Engineer: One glutamate stands out at this site. It is a negatively charged helix residue beside a greasy strip of the target, a DNA-binding NtrC family response regulator from Edaphobacter (possibly one domain of it). The binder is an antibody Fv, numbered sequentially along each chain.
Target: MLGSQKPKVLIVDDERVITDTLVTIFSNSGYEARGGYSAEEAVAIVESAEWCPQLAIIDVCLPGMNGIDLAVLFRALCPDCHIALFSGQAATGQMLEQAQQDGHSFEIFAKPVHPTELLGVASNKLSPLIADRKDQPASTDPMPQTSC
Starting Fv: VH: QVQLTESGPGLVAPSQSLSITCTVSGFSLSSYEIHWVRQPPGKGLEWLVVIDKDGQEYYNSALKSRLSISKDNSKSQVFLKMNSLQTDDTAMYYCARKISMDYWGQGTTLTVSS VL: DIELTQSPATLSVTPGDSVSLSCRASQSVEFFMHWYQQKSHESPRLLIKYASMRASGIPSRFSGSGSGTDFTLSINSVETEDFGMYFCQQADGGEHTFGGGTKLEIK
What does the starting model show there?

Analyst: That glutamate is target E47. In the model, light-chain K49 forms a salt bridge with it, light-chain Y50 hydrogen-bonds to it, and heavy-chain Y32 hydrogen-bonds to its backbone. Light-chain F31, F32 and M53 cover hydrophobic target residues nearby. Structures and rankings alike are computed, not measured in a lab, so whether any design binds is unknown. Each variant is compared with the baseline, the best design so far.

Engineer: Take heavy-chain I99R/light-chain F32P first. One puts a charge in CDR-H3, the other a proline in CDR-L1.

Analyst: This variant is predicted to be deleterious, so the baseline stays. Light-chain F32 lies against target L73 and A76, while P32 has no steady contact. Heavy-chain R99 only grazes A76 and L77, where I99 touched nothing. Light-chain Y50 gains V43 and L77, but light-chain E30 loses its hydrogen bond to H104. The lost aromatic surface probably contributes.

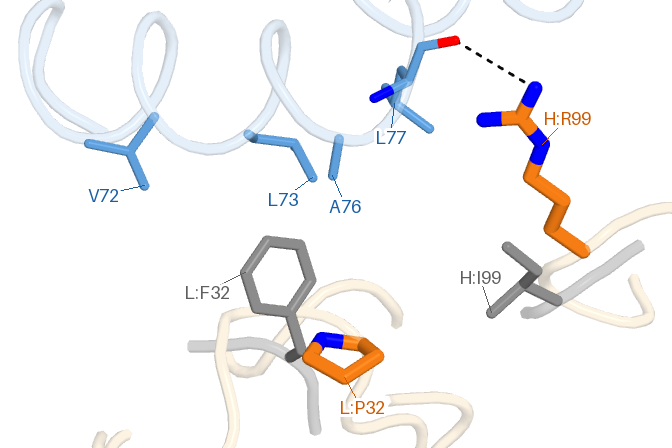
Light-chain F32P and heavy-chain I99R near target V72, L73, A76 and L77, with old side chains gray, new ones orange and target residues blue. In every panel, a dashed line is a polar contact in that particular model; a bond that most other predictions lack is treated as absent in the text.

Engineer: And heavy-chain Y32T/light-chain F31S, two aromatics exchanged for small polar residues?

Analyst: Harmful, by prediction, and not carried forward. Heavy-chain T32 loses the hydrogen bond that Y32 makes to the backbone of E47. Light-chain F31 covers M65, D69, V72 and L73; S31 leaves only faint contact with M65, D69 and L73. Serine is likely too small and polar to fill that space, though the two substitutions can't be separated.

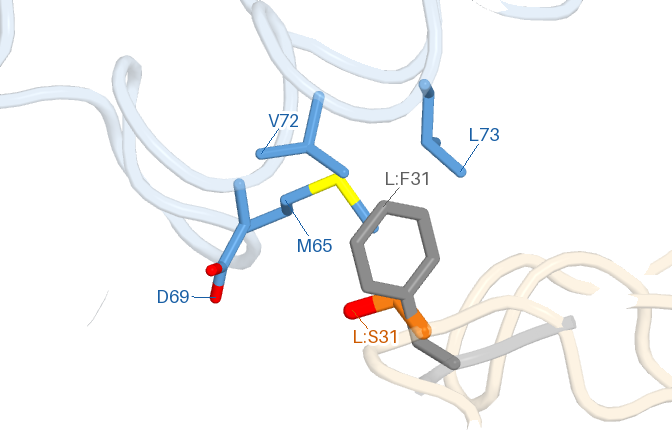
Light-chain F31S near target M65, D69, V72 and L73.

Engineer: What if position 31 stays hydrophobic, as in light-chain F31I/S52H?

Analyst: That is predicted to be neutral, and the baseline is kept. I31 still rests on L73 but gives up M65, D69 and V72. Neighbouring light-chain residues gain some contact, E30 with D102 and F32 with V72. At position 52, serine and histidine alike make only slight contact with M65. Isoleucine's hydrophobic character may be enough to hold the balance.

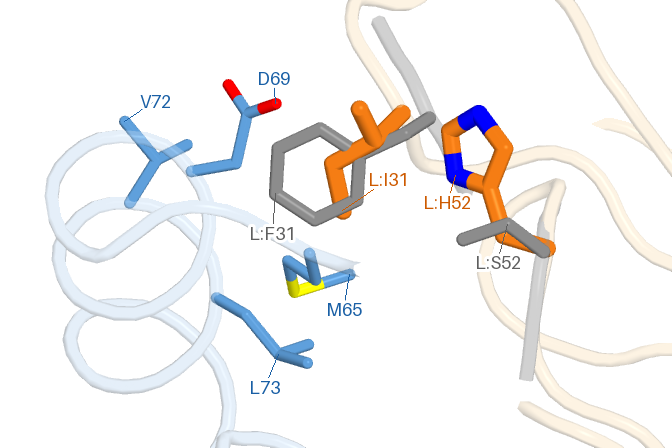
Light-chain F31I and S52H near target M65, D69, V72 and L73.

Engineer: Next, CDR-L2: light-chain Y50L/M53F.

Analyst: The prediction is strongly deleterious, and the baseline stands. Y50 hydrogen-bonds to E47 and touches L73, while M53 nestles among A39, E40, V43 and M65. The variant has no reliable modelled pose, so its new contacts can't be read. One likely factor is that leucine's side chain can't hydrogen-bond to E47, but the phenylalanine may matter too.

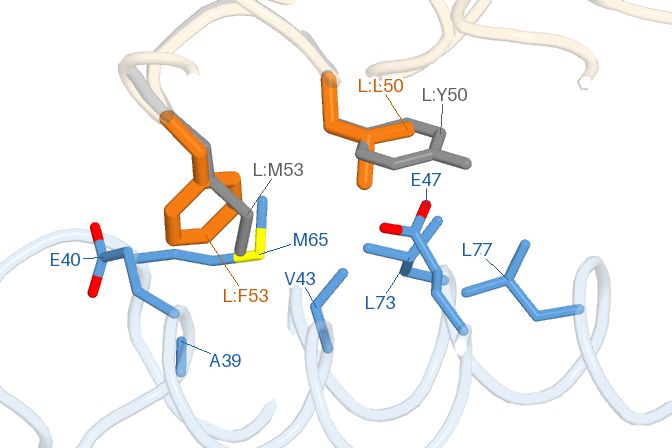
Light-chain Y50L and M53F, laid onto the earlier design's pose, near target A39, E40, V43, E47, M65, L73 and L77.

Engineer: Heavy-chain S31N/light-chain E30Q changes one residue in CDR-H1 and one in CDR-L1. How does it fare?

Analyst: It is predicted to be harmless, but no improvement, so the baseline remains. Light-chain E30 hydrogen-bonds to H104 and sits near D102, a like charge. Q30 removes that repulsion but keeps only slight contact with V72 and H104. Heavy-chain N31 touches E50 without the hydrogen bond S31 made, and heavy-chain K98 gains a salt bridge with E47. These gains and losses may offset each other.

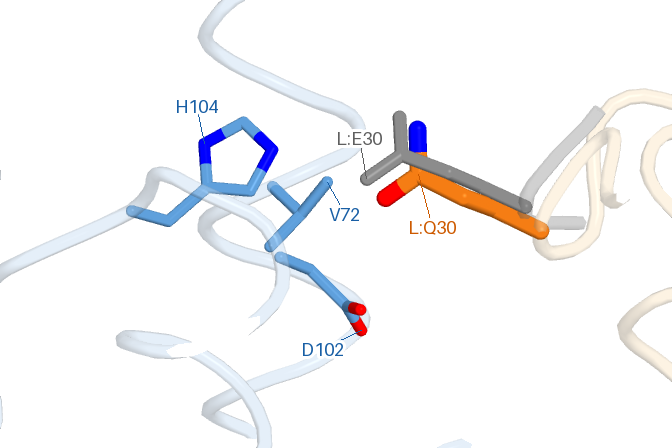
Light-chain E30Q near target V72, D102 and H104.

Engineer: The same two positions again, now as heavy-chain S31T/light-chain E30F?

Analyst: Predicted to be deleterious; the baseline is unchanged. Heavy-chain T31 keeps the hydrogen bond to E50 and adds some contact with it. Light-chain F30 lies against V72, D102 and H104, but the hydrogen bond to H104 is gone. Phenylalanine probably offers these polar neighbours too little, despite touching more of the surface.

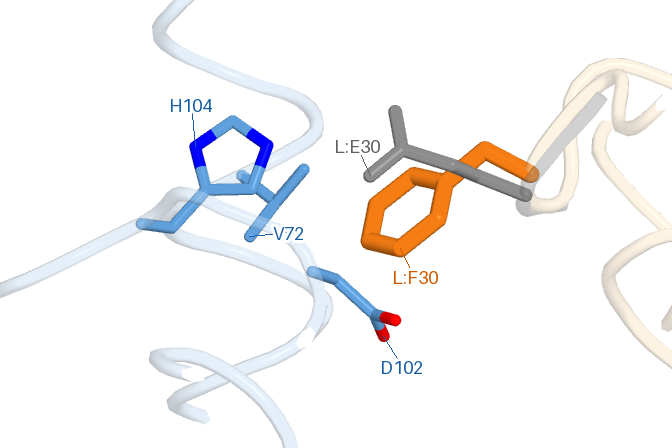
Light-chain E30F near target V72, D102 and H104.

Engineer: Heavy-chain S31D/light-chain Y50N puts an acid in CDR-H1 and a smaller polar residue in CDR-L2.

Analyst: This one is predicted to be severely harmful and is dropped. Heavy-chain S31 hydrogen-bonds to E50, and light-chain Y50 serves both E47 and L73. No trustworthy pose emerges for the variant. Asparagine lacks tyrosine's aromatic ring, a plausible part of the loss, but D31 also brings a negative charge towards E50, so the blame can't be assigned.

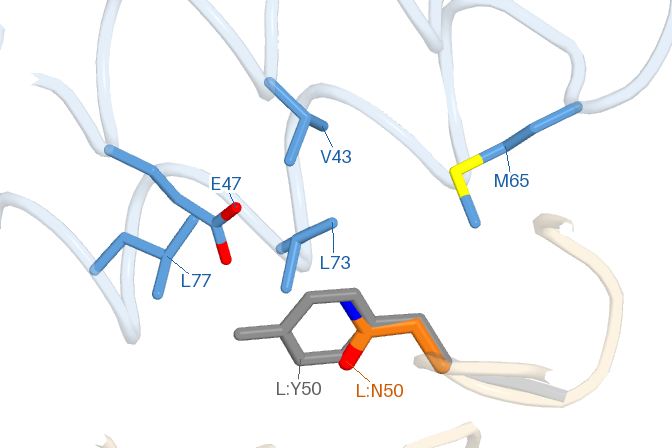
Light-chain Y50N, laid onto the earlier design's pose, near target V43, E47, M65, L73 and L77.

Engineer: Does light-chain F32Y/M53F, which keeps an aromatic at 32, do any better?

Analyst: No, it is predicted to be strongly deleterious, and the baseline holds. F32 rests on L73 and A76, and M53 fills the area around A39, E40, V43 and M65. Again the model finds no dependable placement. M53F also appeared in the failed pairing with Y50L, so a rigid ring may suit this pocket less well than flexible methionine, but neither variant tests it alone.

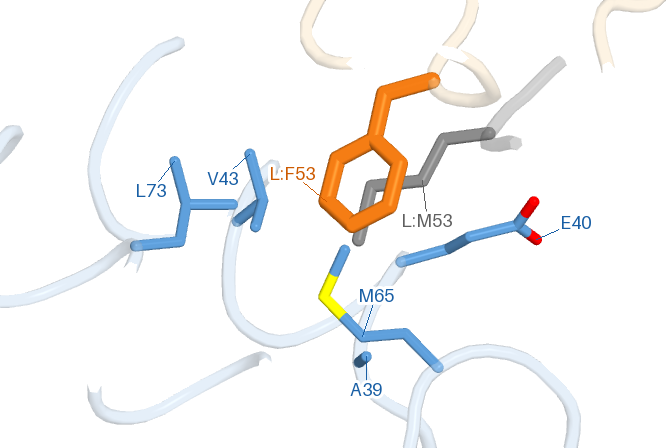
Light-chain M53F near target A39, E40, V43, M65 and L73.

Engineer: Light-chain E30D/H96Y shortens the acid in CDR-L1 and alters CDR-L3.

Analyst: The variant is predicted to be harmful, so it isn't adopted. D30 still faces the like charge of D102 but loses the hydrogen bond to H104, probably because aspartate is one carbon shorter. Position 96 has no steady target contact before or after, so the contacts point towards position 30 without proving it.

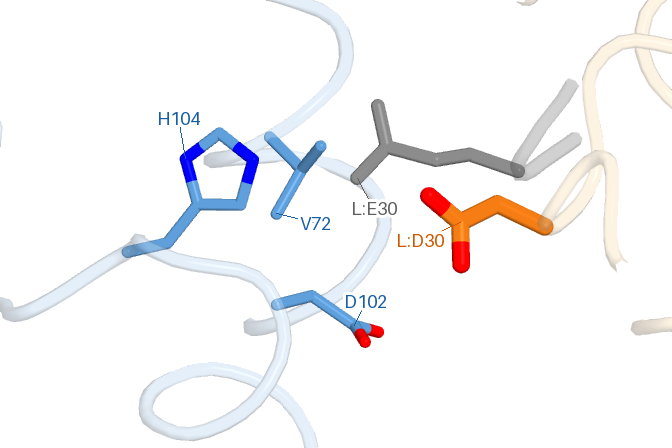
Light-chain E30D near target V72, D102 and H104.

Engineer: What about light-chain K49N/M53W, which removes a positive charge and enlarges a side chain?

Analyst: A large loss is predicted, making this variant deleterious, and the baseline stays put. K49 forms the salt bridge with E47, and M53 covers A39, E40, V43 and M65. No credible pose is available to show what replaces them. Neutral asparagine can't form that salt bridge, which likely hurts, while bulky tryptophan may hurt as well.

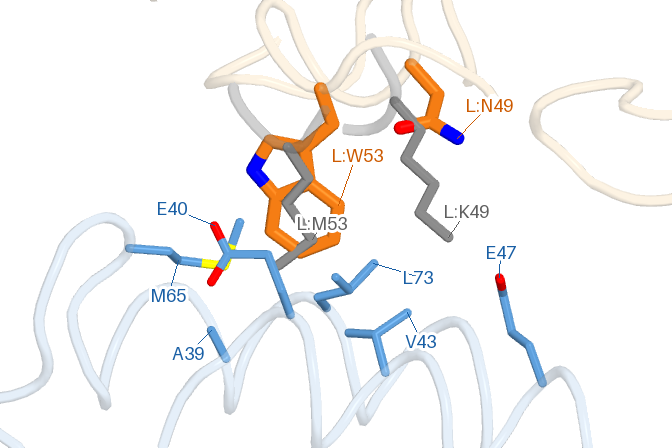
Light-chain K49N and M53W near target A39, E40, V43, E47, M65 and L73.

Engineer: Could histidine stand in for the tyrosine, in light-chain E30D/Y50H?

Analyst: It is predicted to be very harmful, and nothing carries over. Y50 supplies the hydrogen bond to E47 and contact with L73; E30 supplies the one to H104. The variant's pose is too uncertain to show what survives. E30D was also part of a milder loss, so Y50H may add to the damage, perhaps because histidine is smaller and more polar than tyrosine.

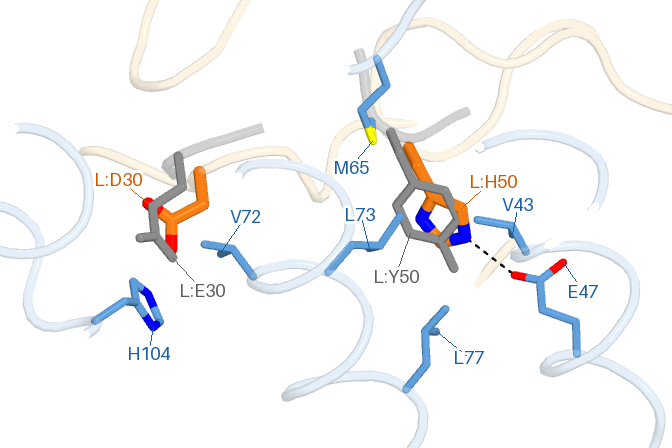
Light-chain E30D and Y50H near target V43, E47, M65, V72, L73, L77 and H104.

Engineer: Now heavy-chain I99R returns, this time with light-chain F32Q.

Analyst: Here the variant is predicted to be beneficial, and it becomes the new baseline. R99 again only skims A76 and L77, and Q32 has lighter contact with L73 and A76 than F32 had. Light-chain Y50 adds V43 and L77, while heavy-chain Y32 loses its hydrogen bond to E47's backbone. With R99 common to both pairings, glutamine is favoured over proline at 32, perhaps because its longer side chain still reaches the target. The contacts don't fully explain the gain over the old baseline.

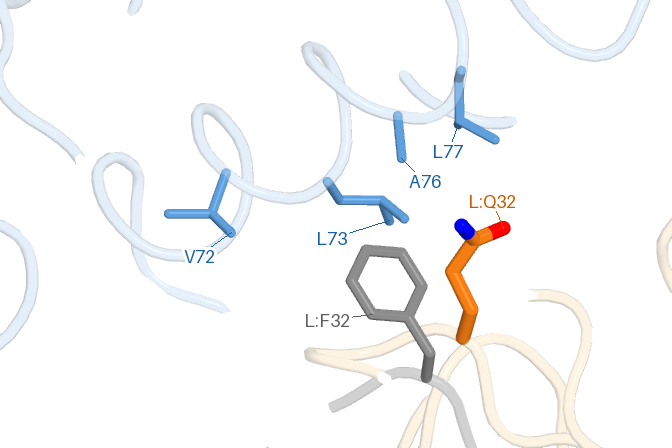
Light-chain F32Q near target V72, L73, A76 and L77.

Engineer: From that baseline, light-chain Q32L/Y50V makes both positions aliphatic.

Analyst: Strongly deleterious is the prediction, so Q32 and Y50 remain. L32 makes firmer contact with A76, but V50 retains only L73, giving up V43, L77 and both the contact and hydrogen bond with E47. Light-chain F31 also loses M65. Valine is too small and nonpolar to replace what tyrosine does here, which probably outweighs the gain at 32.

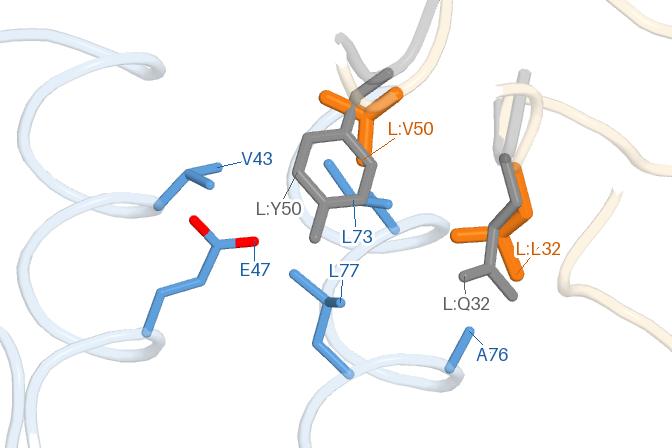
Light-chain Q32L and Y50V near target V43, E47, L73, A76 and L77.

Engineer: Light-chain E30R/F31R would place two positive charges side by side in CDR-L1.

Analyst: That is predicted to be deleterious by a wide margin, and the baseline survives. E30 touches V72 and hydrogen-bonds to H104, while F31 covers M65, D69 and V72. The variant yields no pose worth interpreting. Charged arginine is probably a poor substitute for phenylalanine beside M65 and V72, though the pair can't be untangled.

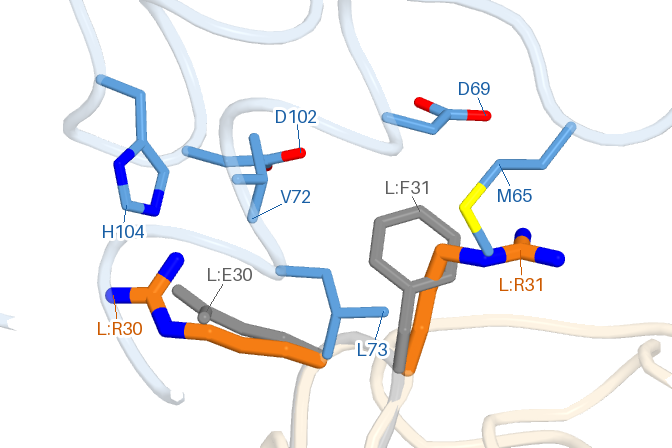
Light-chain E30R and F31R, laid onto the earlier design's pose, near target M65, D69, V72, L73, D102 and H104.

Engineer: And heavy-chain S31D/E33R, an acid and a base within CDR-H1?

Analyst: This is predicted to be helpful, and both substitutions enter the baseline. E33 had no steady target contact; R33 forms a salt bridge with E50, a natural match of opposite charges. D31 gives up S31's hydrogen bonds to A49 and E50 but rests against A49, and heavy-chain K53 now touches E50. The new salt bridge is the likeliest contributor, though D31 arrived with it.

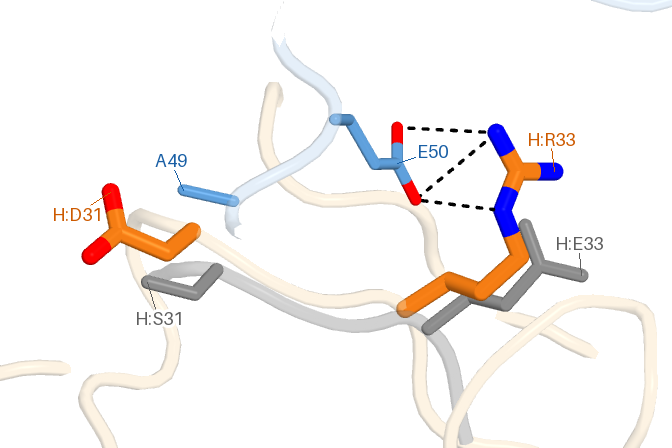
Heavy-chain S31D and E33R near target A49 and E50.

Engineer: Where does that leave the design?

Analyst: The overall best carries heavy-chain S31D/E33R/I99R and light-chain F32Q, and is predicted to be far better than the start.
Final Fv: VH: QVQLTESGPGLVAPSQSLSITCTVSGFSLSDYRIHWVRQPPGKGLEWLVVIDKDGQEYYNSALKSRLSISKDNSKSQVFLKMNSLQTDDTAMYYCARKRSMDYWGQGTTLTVSS VL: DIELTQSPATLSVTPGDSVSLSCRASQSVEFQMHWYQQKSHESPRLLIKYASMRASGIPSRFSGSGSGTDFTLSINSVETEDFGMYFCQQADGGEHTFGGGTKLEIK

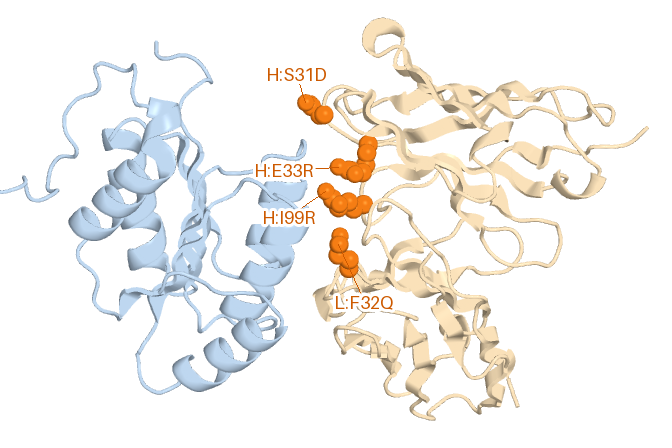
The whole final complex, with the target pale blue, the binder pale orange, and side chains that differ from the start as orange spheres.

Engineer: So what does this target want from a binder?

Analyst: The predictions favor positive charge facing its acidic patch: light-chain K49 at E47 and heavy-chain R33 at E50. They favor light-chain Y50, which combines a hydrogen bond to E47 with hydrophobic contact; leucine, asparagine, histidine and valine all accompany large predicted losses. Light-chain M53 is best left alone, since phenylalanine and tungsten-sized bulk such as tryptophan fare badly, though always alongside another change.

Light-chain 31 wants a hydrophobic side chain: isoleucine is tolerated, while serine and arginine appear only in losing pairs. At light-chain 30, glutamate suits H104; glutamine looks harmless, but aspartate, phenylalanine and arginine sit in worse variants. Light-chain 32 accepts glutamine, with proline the one to avoid. Heavy-chain R99 is compatible with the best design, but its own contribution is unresolved.